Fitting a nanobody to a hydrophobic patch among charged helices

A protein surface that mixes oily and charged side chains poses a double problem. A binder has to cover the hydrophobic groups while giving nearby charges either a partner or access to water. This largely helical site on an antibiotic biosynthesis monooxygenase from Eubacteriales was such a surface.

The target sequence was: MCGRGILFNVNENIVKCGLESSYIRFVRDLNRYLLAKYPNFYLGLQLYRDRSIPNVFHVIAAYRDVPGIYAVAPIISKRIGDIYESVWGNSVQRTSIVSFLNSKKINL

The starting binder was a 116-residue nanobody: EVQLVESGGGLVQPGRSLTLSCAASGFTVEDNIMGWYRQAPGKQRELVAAIFMRYKKYADSVKGRFTISRDNAKNSIYLQMNSLRPEDTALYYCAALLIDRSRYYWGQGTQVTVSS

Modelled complex:
């Protein structure tokens, strides 16, 4: 079946200087938590660090493109946001760069 | 049924210590975001400390003086409050954010009064 694939979200996370190592450890822990919690929808994340700005990270999360993902994605997104707020608050500033889960059409 | 029961509040002199406890039932503290909040008369409720997995966060006003901890076997969290000040006087609430429900649950609160 053509069209079956993976949906991606990309976030830019600016980490307060000095907290980068504990942030990387947290992302590893968060990835394990989400894989265990949402095995039918969540495929994992990859973490990249900006070459020039060492406290800037890009998080690429992958989800299965299956029935129900668009209903579940906002729920998972809110739960991730709650975890970030509880652990980091203002020490990590999160910005959505790309959200495939909440868009059905992009006019170019 | 979700319940949170705080204990350990009381009247203490400035500079002394106090330990608050919160026993949880109806869910597992290990799997959720747990925290302590406080509300002084005439003020808004504010976060004091939160714990999720091995990660702890504190309000700036209590850093270095207060420690949050969790005992998974007793399904409980604690707040160790050292070097207490009169401005720490408040009603202290145990709170749980049940991640699977995206919902806060609150205890009844336990009063802490720091006075000479």
């Amino acid at each position: 079946m053509c069209g079956r694939g993976i949906l991606f979200n990309v976030n830019e996370n600016i980490v307060k200087c000095g907290l980068e190592s504990s942030y990387i450890r947290f992302v590893r822990d968060l990835n394990r938590y989400l894989l265990a919690k949402y095995p039918n929808f969540y495929l994992g994340l990859q973490l990249y660090r900006d070459r020039s700005i060492p406290n800037v990270f890009h998080v690429i999360a992958a989800y299965r493109d299956v029935p129900g993902i668009y209903a579940v994605a906002p729920i998972i997104s809110k739960r991730i946001g709650d975890i970030y707020e509880s652990v980091w608050g203002n020490s990590v500033q999160r910005t959505s760069i790309v959200s495939f889960l909440n868009s059905k059409k992009i006019n170019l | 049924e979700v319940q949170l029961v705080e204990s350990g509040g009381g009247l203490v002199q400035p500079g002394r210590s106090l330990t608050l406890s919160c026993a949880a039932s109806g869910f597992t503290v290990e799997d959720n975001i747990m925290g302590w909040y406080r509300q002084a008369p005439g003020k808004q409720r504010e976060l004091v400390a939160a714990i999720f997995m091995r990660y702890k966060k504190y309000a700036d006003s209590v850093k270095g003086r207060f420690t949050i901890s969790r005992d998974n076997a007793k399904n409980s969290i604690y707040l160790q409050m050292n070097s207490l000040r009169p401005e720490d006087t408040a009603l202290y609430y145990c709170a749980a954010l049940l991640i699977d429900r995206s919902r806060y649950y609150w205890g009844q609160g336990t009063q802490v009064t720091v006075s000479s």

All structures and outcomes here were model predictions rather than experimental results. A script chose the mutations, making each mutant from the best design so far, called the parent. Residues are numbered sequentially along each chain, without an antibody numbering scheme.

The first mutation was F52R in CDR2, and the model said it weakened the interface. Phe52 had rested against the target's Tyr33, Ile83 and Val87, whereas the arginine mutant could not be placed reliably. A charge was probably a poor substitute for a ring among those hydrophobic neighbors, and the parent stayed.

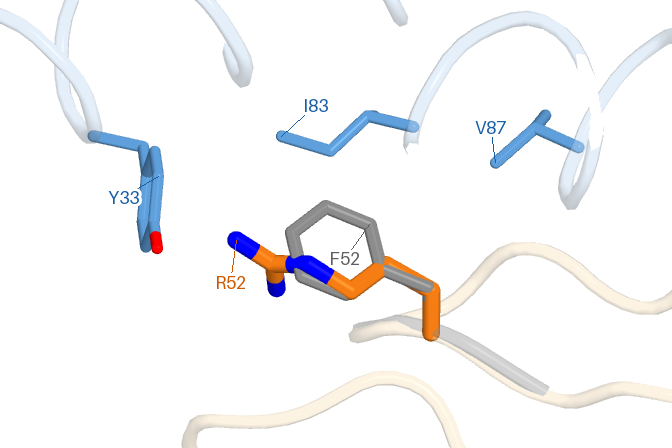
F52R laid onto the parent's pose, with the old side chain gray, the new one orange, and target Tyr33, Ile83 and Val87 blue. Here and below, any dashes link polar atoms that lie close in one sampled model; the text goes by what most predictions agree on, which may be fewer bonds.

For K57Y/D100L, the predicted change in binding was a decrease. Lys57 in CDR2 had formed a salt bridge with target Glu85, and Asp100 in CDR3 had paired with target Lys37 and Arg79. Both binder charges were removed together and no dependable pose emerged, so neither mutation could be blamed alone.

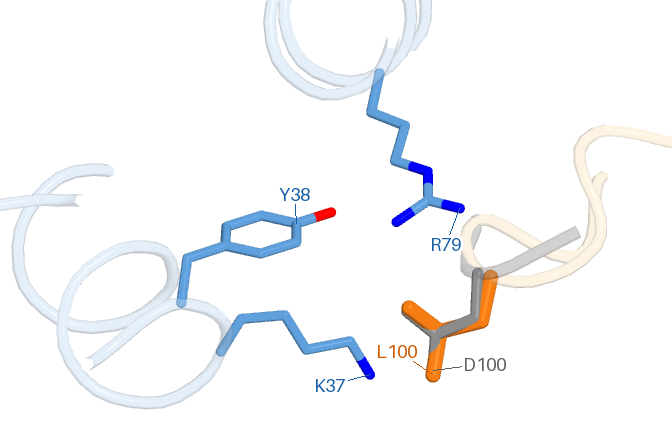
D100L laid onto the parent's pose, near target Lys37, Tyr38 and Arg79.

K57N was a predicted improvement on the parent and was carried forward. Lysine had touched target Ser86 and bonded to both the side chain and backbone of Glu85. Asparagine instead hydrogen-bonded to the backbone of Ser86 and leaned on Val87. A short amide close to the helix may have been worth more than a flexible salt bridge.

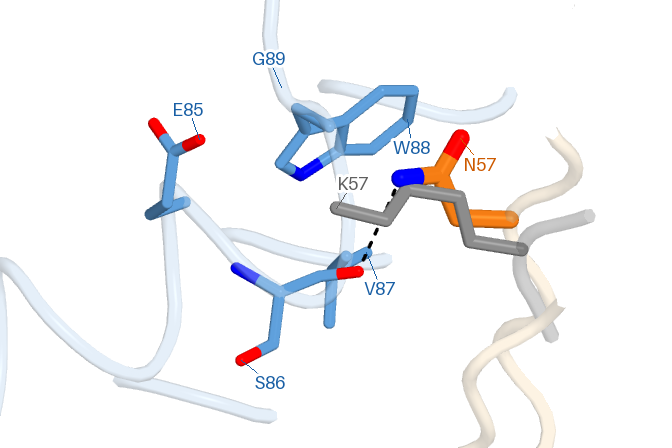
K57N beside the target stretch from Glu85 to Gly89.

With D31E/Y55T, computed affinity went up, and both mutations were kept. In CDR1, Asp31 had made no lasting contact, and Glu31 only grazed target Tyr33. In CDR2, Thr55 gave up tyrosine's hydrogen bonds to the target backbone at Arg25 and Phe26, but still touched Phe26, still bonded to Asp29, and now met Trp88. The binder's Phe52 also gained contact with target Phe26 and Asp29. The smaller threonine may have let the loop settle, though neither mutation was tried alone.

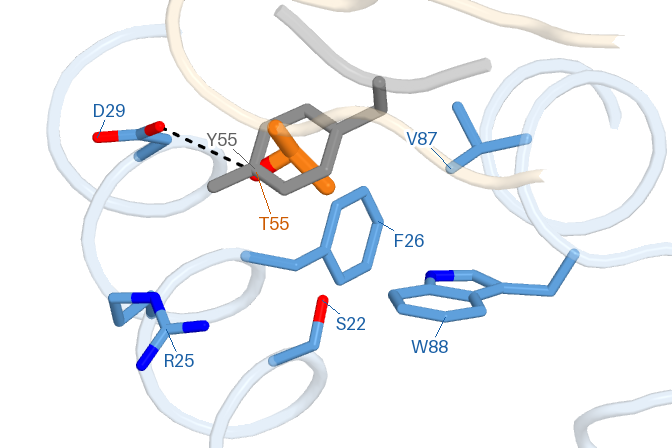
Y55T with target Arg25, Phe26, Asp29, Val87 and Trp88.

In the modelled complex, F52W was an affinity-enhancing change, and this mutant became the parent. Tryptophan lay against target Phe26, Leu30, Tyr33, Ile83 and Val87, much as phenylalanine had, and its larger ring plausibly filled the patch better. The binder's Ala50 and Met53 picked up contacts with target Val87 and Tyr33, respectively, although Thr55 lost its hydrogen bond to target Asp29.

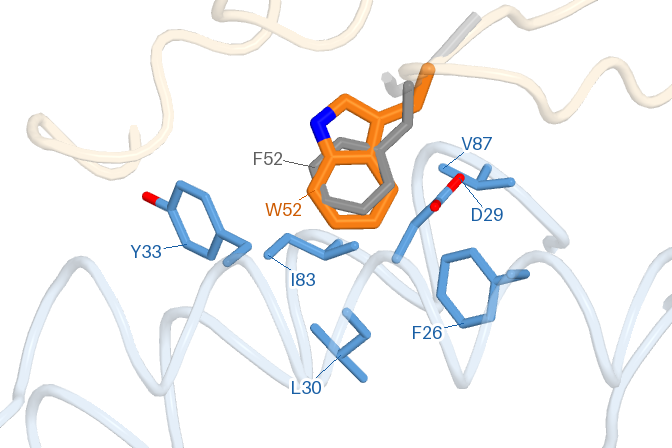
F52W among target Phe26, Asp29, Leu30, Tyr33, Ile83 and Val87.

With S102H in CDR3, the binder was expected to bind far less tightly. Serine had hydrogen-bonded to target Asp82, while histidine bonded to and lay against target Arg79. The small hydroxyl seemed to suit this spot better than a ring with a different partner.

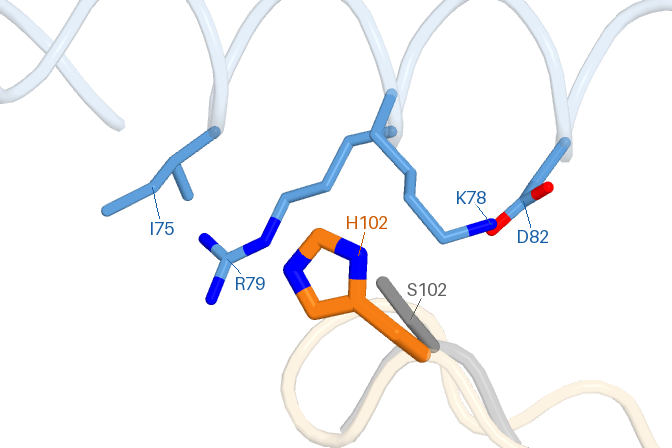
S102H near target Lys78, Arg79 and Asp82.

For R54Y/S102E, the model reported a much weaker interface. Arg54 in CDR2 had touched target Arg25 and formed a salt bridge with Asp29, which tyrosine only brushed. Glu102 traded serine's bond to target Asp82 for a salt bridge with Arg79, and the binder's Met53 and Thr55 lost contacts with target aromatics. The new charge pair apparently could not cover the combined losses.

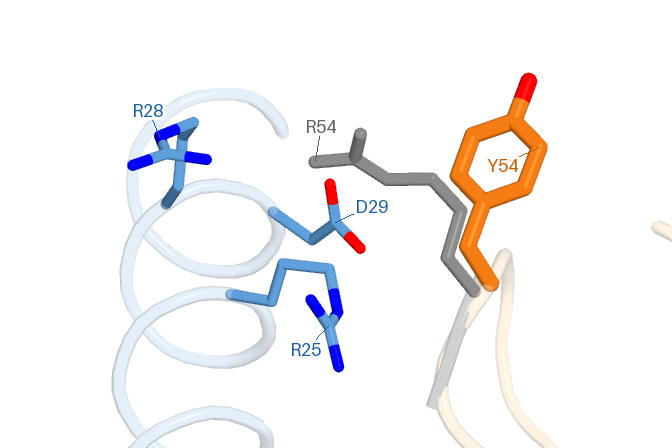
R54Y facing target Arg25, Arg28 and Asp29.

I99V in CDR3 brought a decrease in predicted binding. Valine kept isoleucine's contacts with target Tyr33, Arg79 and Ile83, including the backbone hydrogen bond to Arg79. The cost may have arisen elsewhere, since the binder's Ser102 lost its bond to target Asp82 and its Arg54 came near the like charge of target Arg25.

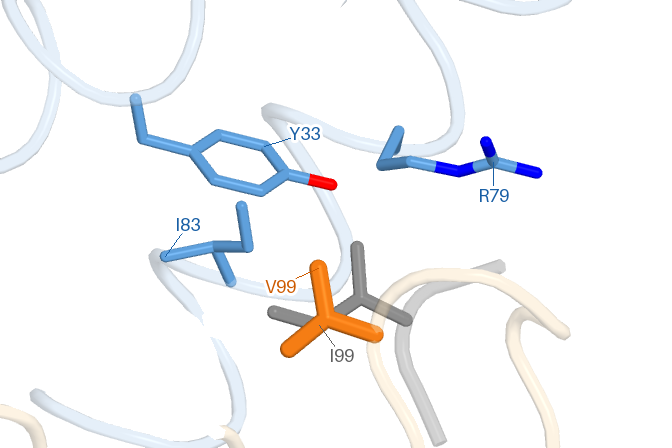
I99V against target Tyr33, Arg79 and Ile83.

D100G was modelled as a large regression from the parent. The backbone hydrogen bond to target Arg79 survived, but the salt bridge to target Lys37 went with the side chain. That loss probably mattered, and glycine may also have made CDR3 floppier.

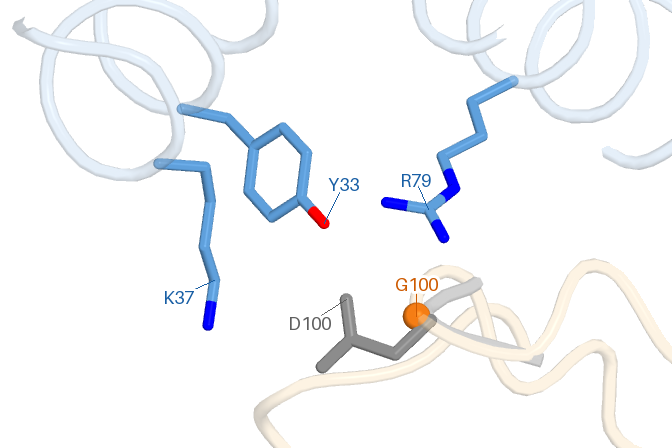
D100G with target Tyr33, Lys37 and Arg79.

With L97Y in CDR3, computed affinity stayed about flat, and the parent was retained. Leucine had touched target Asp82 and Ser86. Tyrosine left Ser86 and hydrogen-bonded to Asp82, while the binder's Ser102 lost its own bond to that carboxylate, so the exchange may simply have evened out.

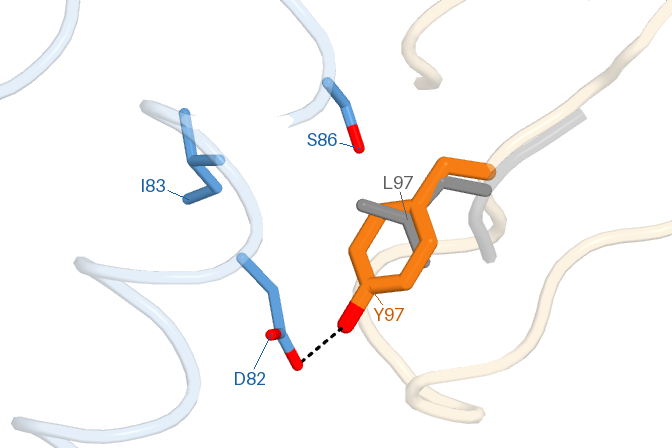
L97Y beside target Asp82, Ile83 and Ser86.

In the predicted complex, N57M was a strongly affinity-reducing change. In this parent, Asn57 hydrogen-bonded to the target backbone at Val87 and Trp88. Methionine touched both residues and target Leu19, but made neither bond, and the binder's Ala50 and Leu97 lost contacts too. Greasy contact seemed a poor replacement for an amide that satisfied backbone groups.

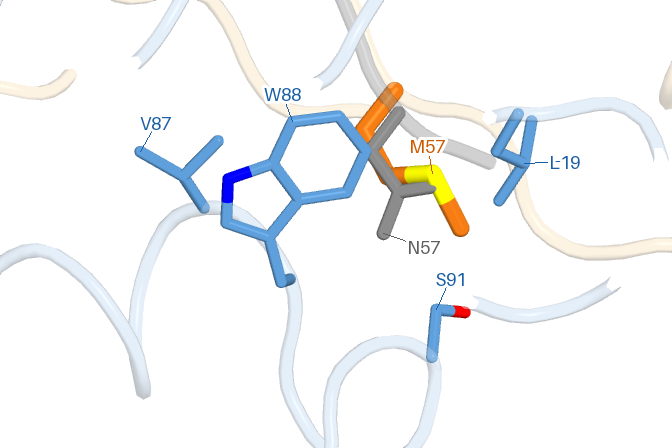
N57M near target Leu19, Val87, Trp88 and Ser91.

With I33F/N57W, binding was expected to be far looser. Ile33 in CDR1 had nestled against target Ile83, Ser86 and Val87, next to the backbone held by the binder's Asn57. Two bulky rings may have crowded this stretch, but the model found no trustworthy arrangement to show it.

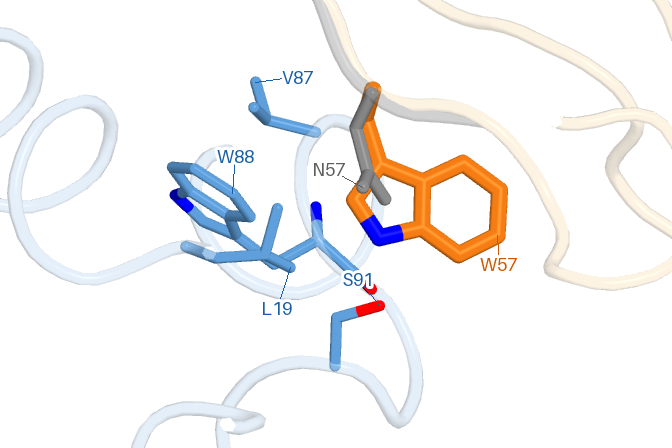
N57W laid onto the parent's pose, near target Leu19, Val87, Trp88 and Ser91.

Next came R54D, which the model said weakened the interface. Aspartate made a backbone hydrogen bond with target Asp29, but put a negative charge beside it where arginine had offered a salt bridge. Repulsion was a plausible cost, though arginine had its own awkward neighbor in target Arg28, so the balance could depend on the surroundings.

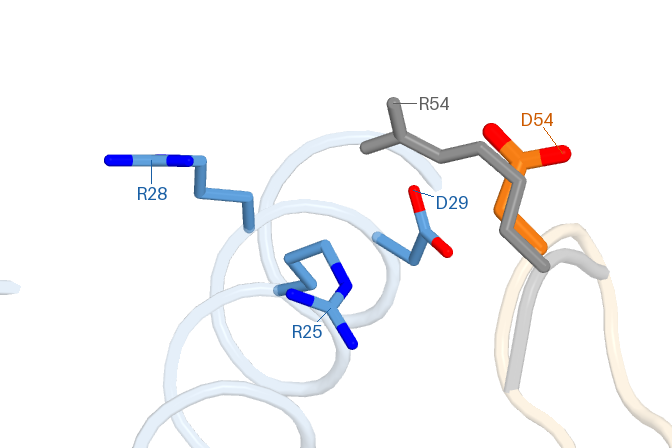
R54D with target Arg25, Arg28 and Asp29.

For I33H/Y104Q, the predicted change in binding was a large decrease. The mutant put a polar ring at the binder's hydrophobic position 33 and removed Tyr104 of CDR3, which had hydrogen-bonded to target Ser86. Its placement was too uncertain to read contacts from, and the two effects could not be separated.

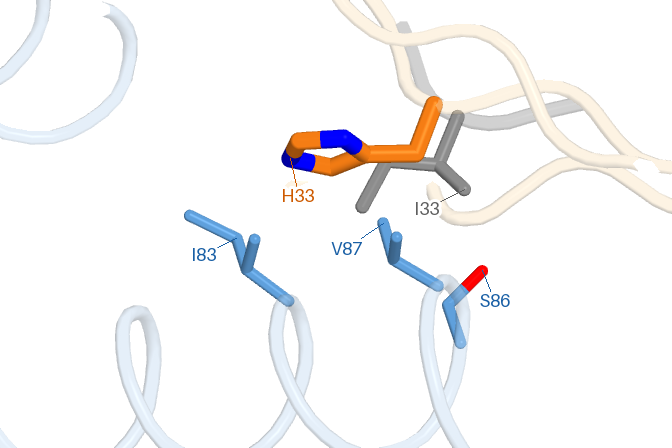
I33H laid onto the parent's pose, by target Ile83, Ser86 and Val87.

I33V was a computed improvement on the parent and was kept. Valine, shorter by one carbon, stayed against target Ser86 and Val87 and no longer reached Ile83. It may have eased crowding, but the contacts alone did not explain the gain.

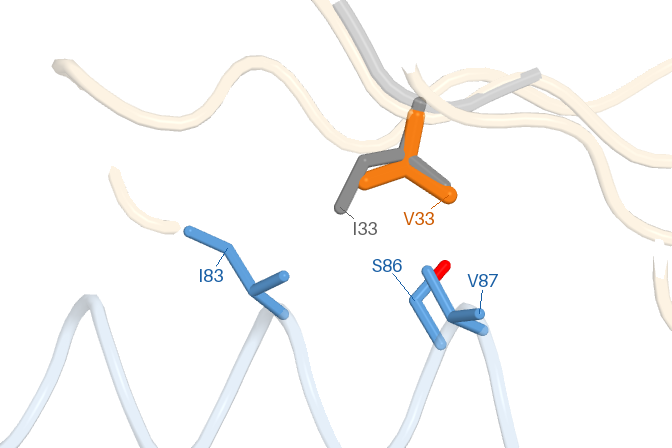
I33V beside target Ile83, Ser86 and Val87.

When R54D was tried on this new parent, predicted affinity was roughly flat, and arginine stayed. Aspartate again sat by the like charge of target Asp29, with a backbone hydrogen bond. This time, however, the arginine it replaced lay close to both target Arg25 and Arg28, and that added repulsion may have cancelled the value of its salt bridge.

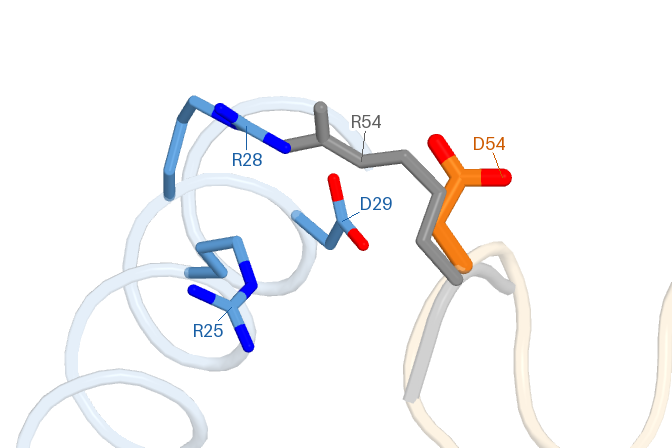
R54D in the Val33 parent, with target Arg25, Arg28 and Asp29.

The best design overall carried D31E/I33V/F52W/Y55T/K57N. It had a confidently modelled interface and was predicted to bind far better than the starting nanobody.

Its sequence was: EVQLVESGGGLVQPGRSLTLSCAASGFTVEENVMGWYRQAPGKQRELVAAIWMRTKNYADSVKGRFTISRDNAKNSIYLQMNSLRPEDTALYYCAALLIDRSRYYWGQGTQVTVSS

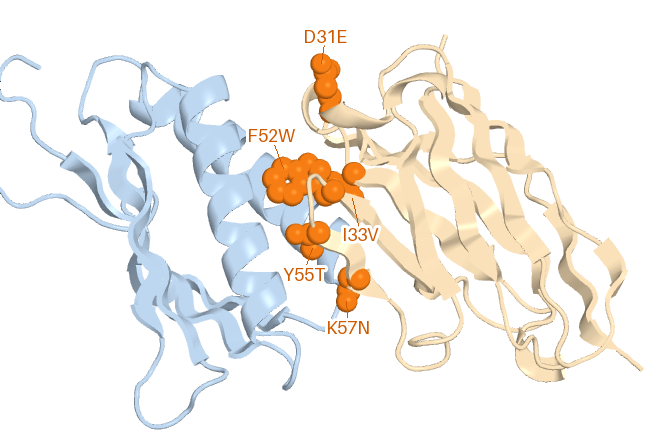
The whole final complex, with the target pale blue, the binder pale orange and the side chains that differ from the start as orange spheres.

Against this target, the predictions favored a large aromatic at binder position 52, with tryptophan covering target Phe26, Leu30, Tyr33, Ile83 and Val87. Around it they favored compact side chains: valine at 33, asparagine at 57 to bond with the target backbone, and threonine at 55, although that was tested only alongside Glu31. In CDR3, they favored keeping Ile99 against the hydrophobic patch, Asp100 facing target Lys37 and Arg79, and Ser102 bonded to target Asp82. Binder position 97 accepted leucine or tyrosine, and the advantage of arginine over aspartate at 54 depended on the parent.

The predictions argued against arginine at binder position 52, methionine at 57, histidine at 102, and trimming the side chains at 99 or 100. Rings at 33 or 57 also fared poorly, though only ever in double mutants. The preferred binder had one large hydrophobic anchor, small neighbors, and polar groups matched to particular partners around the edge.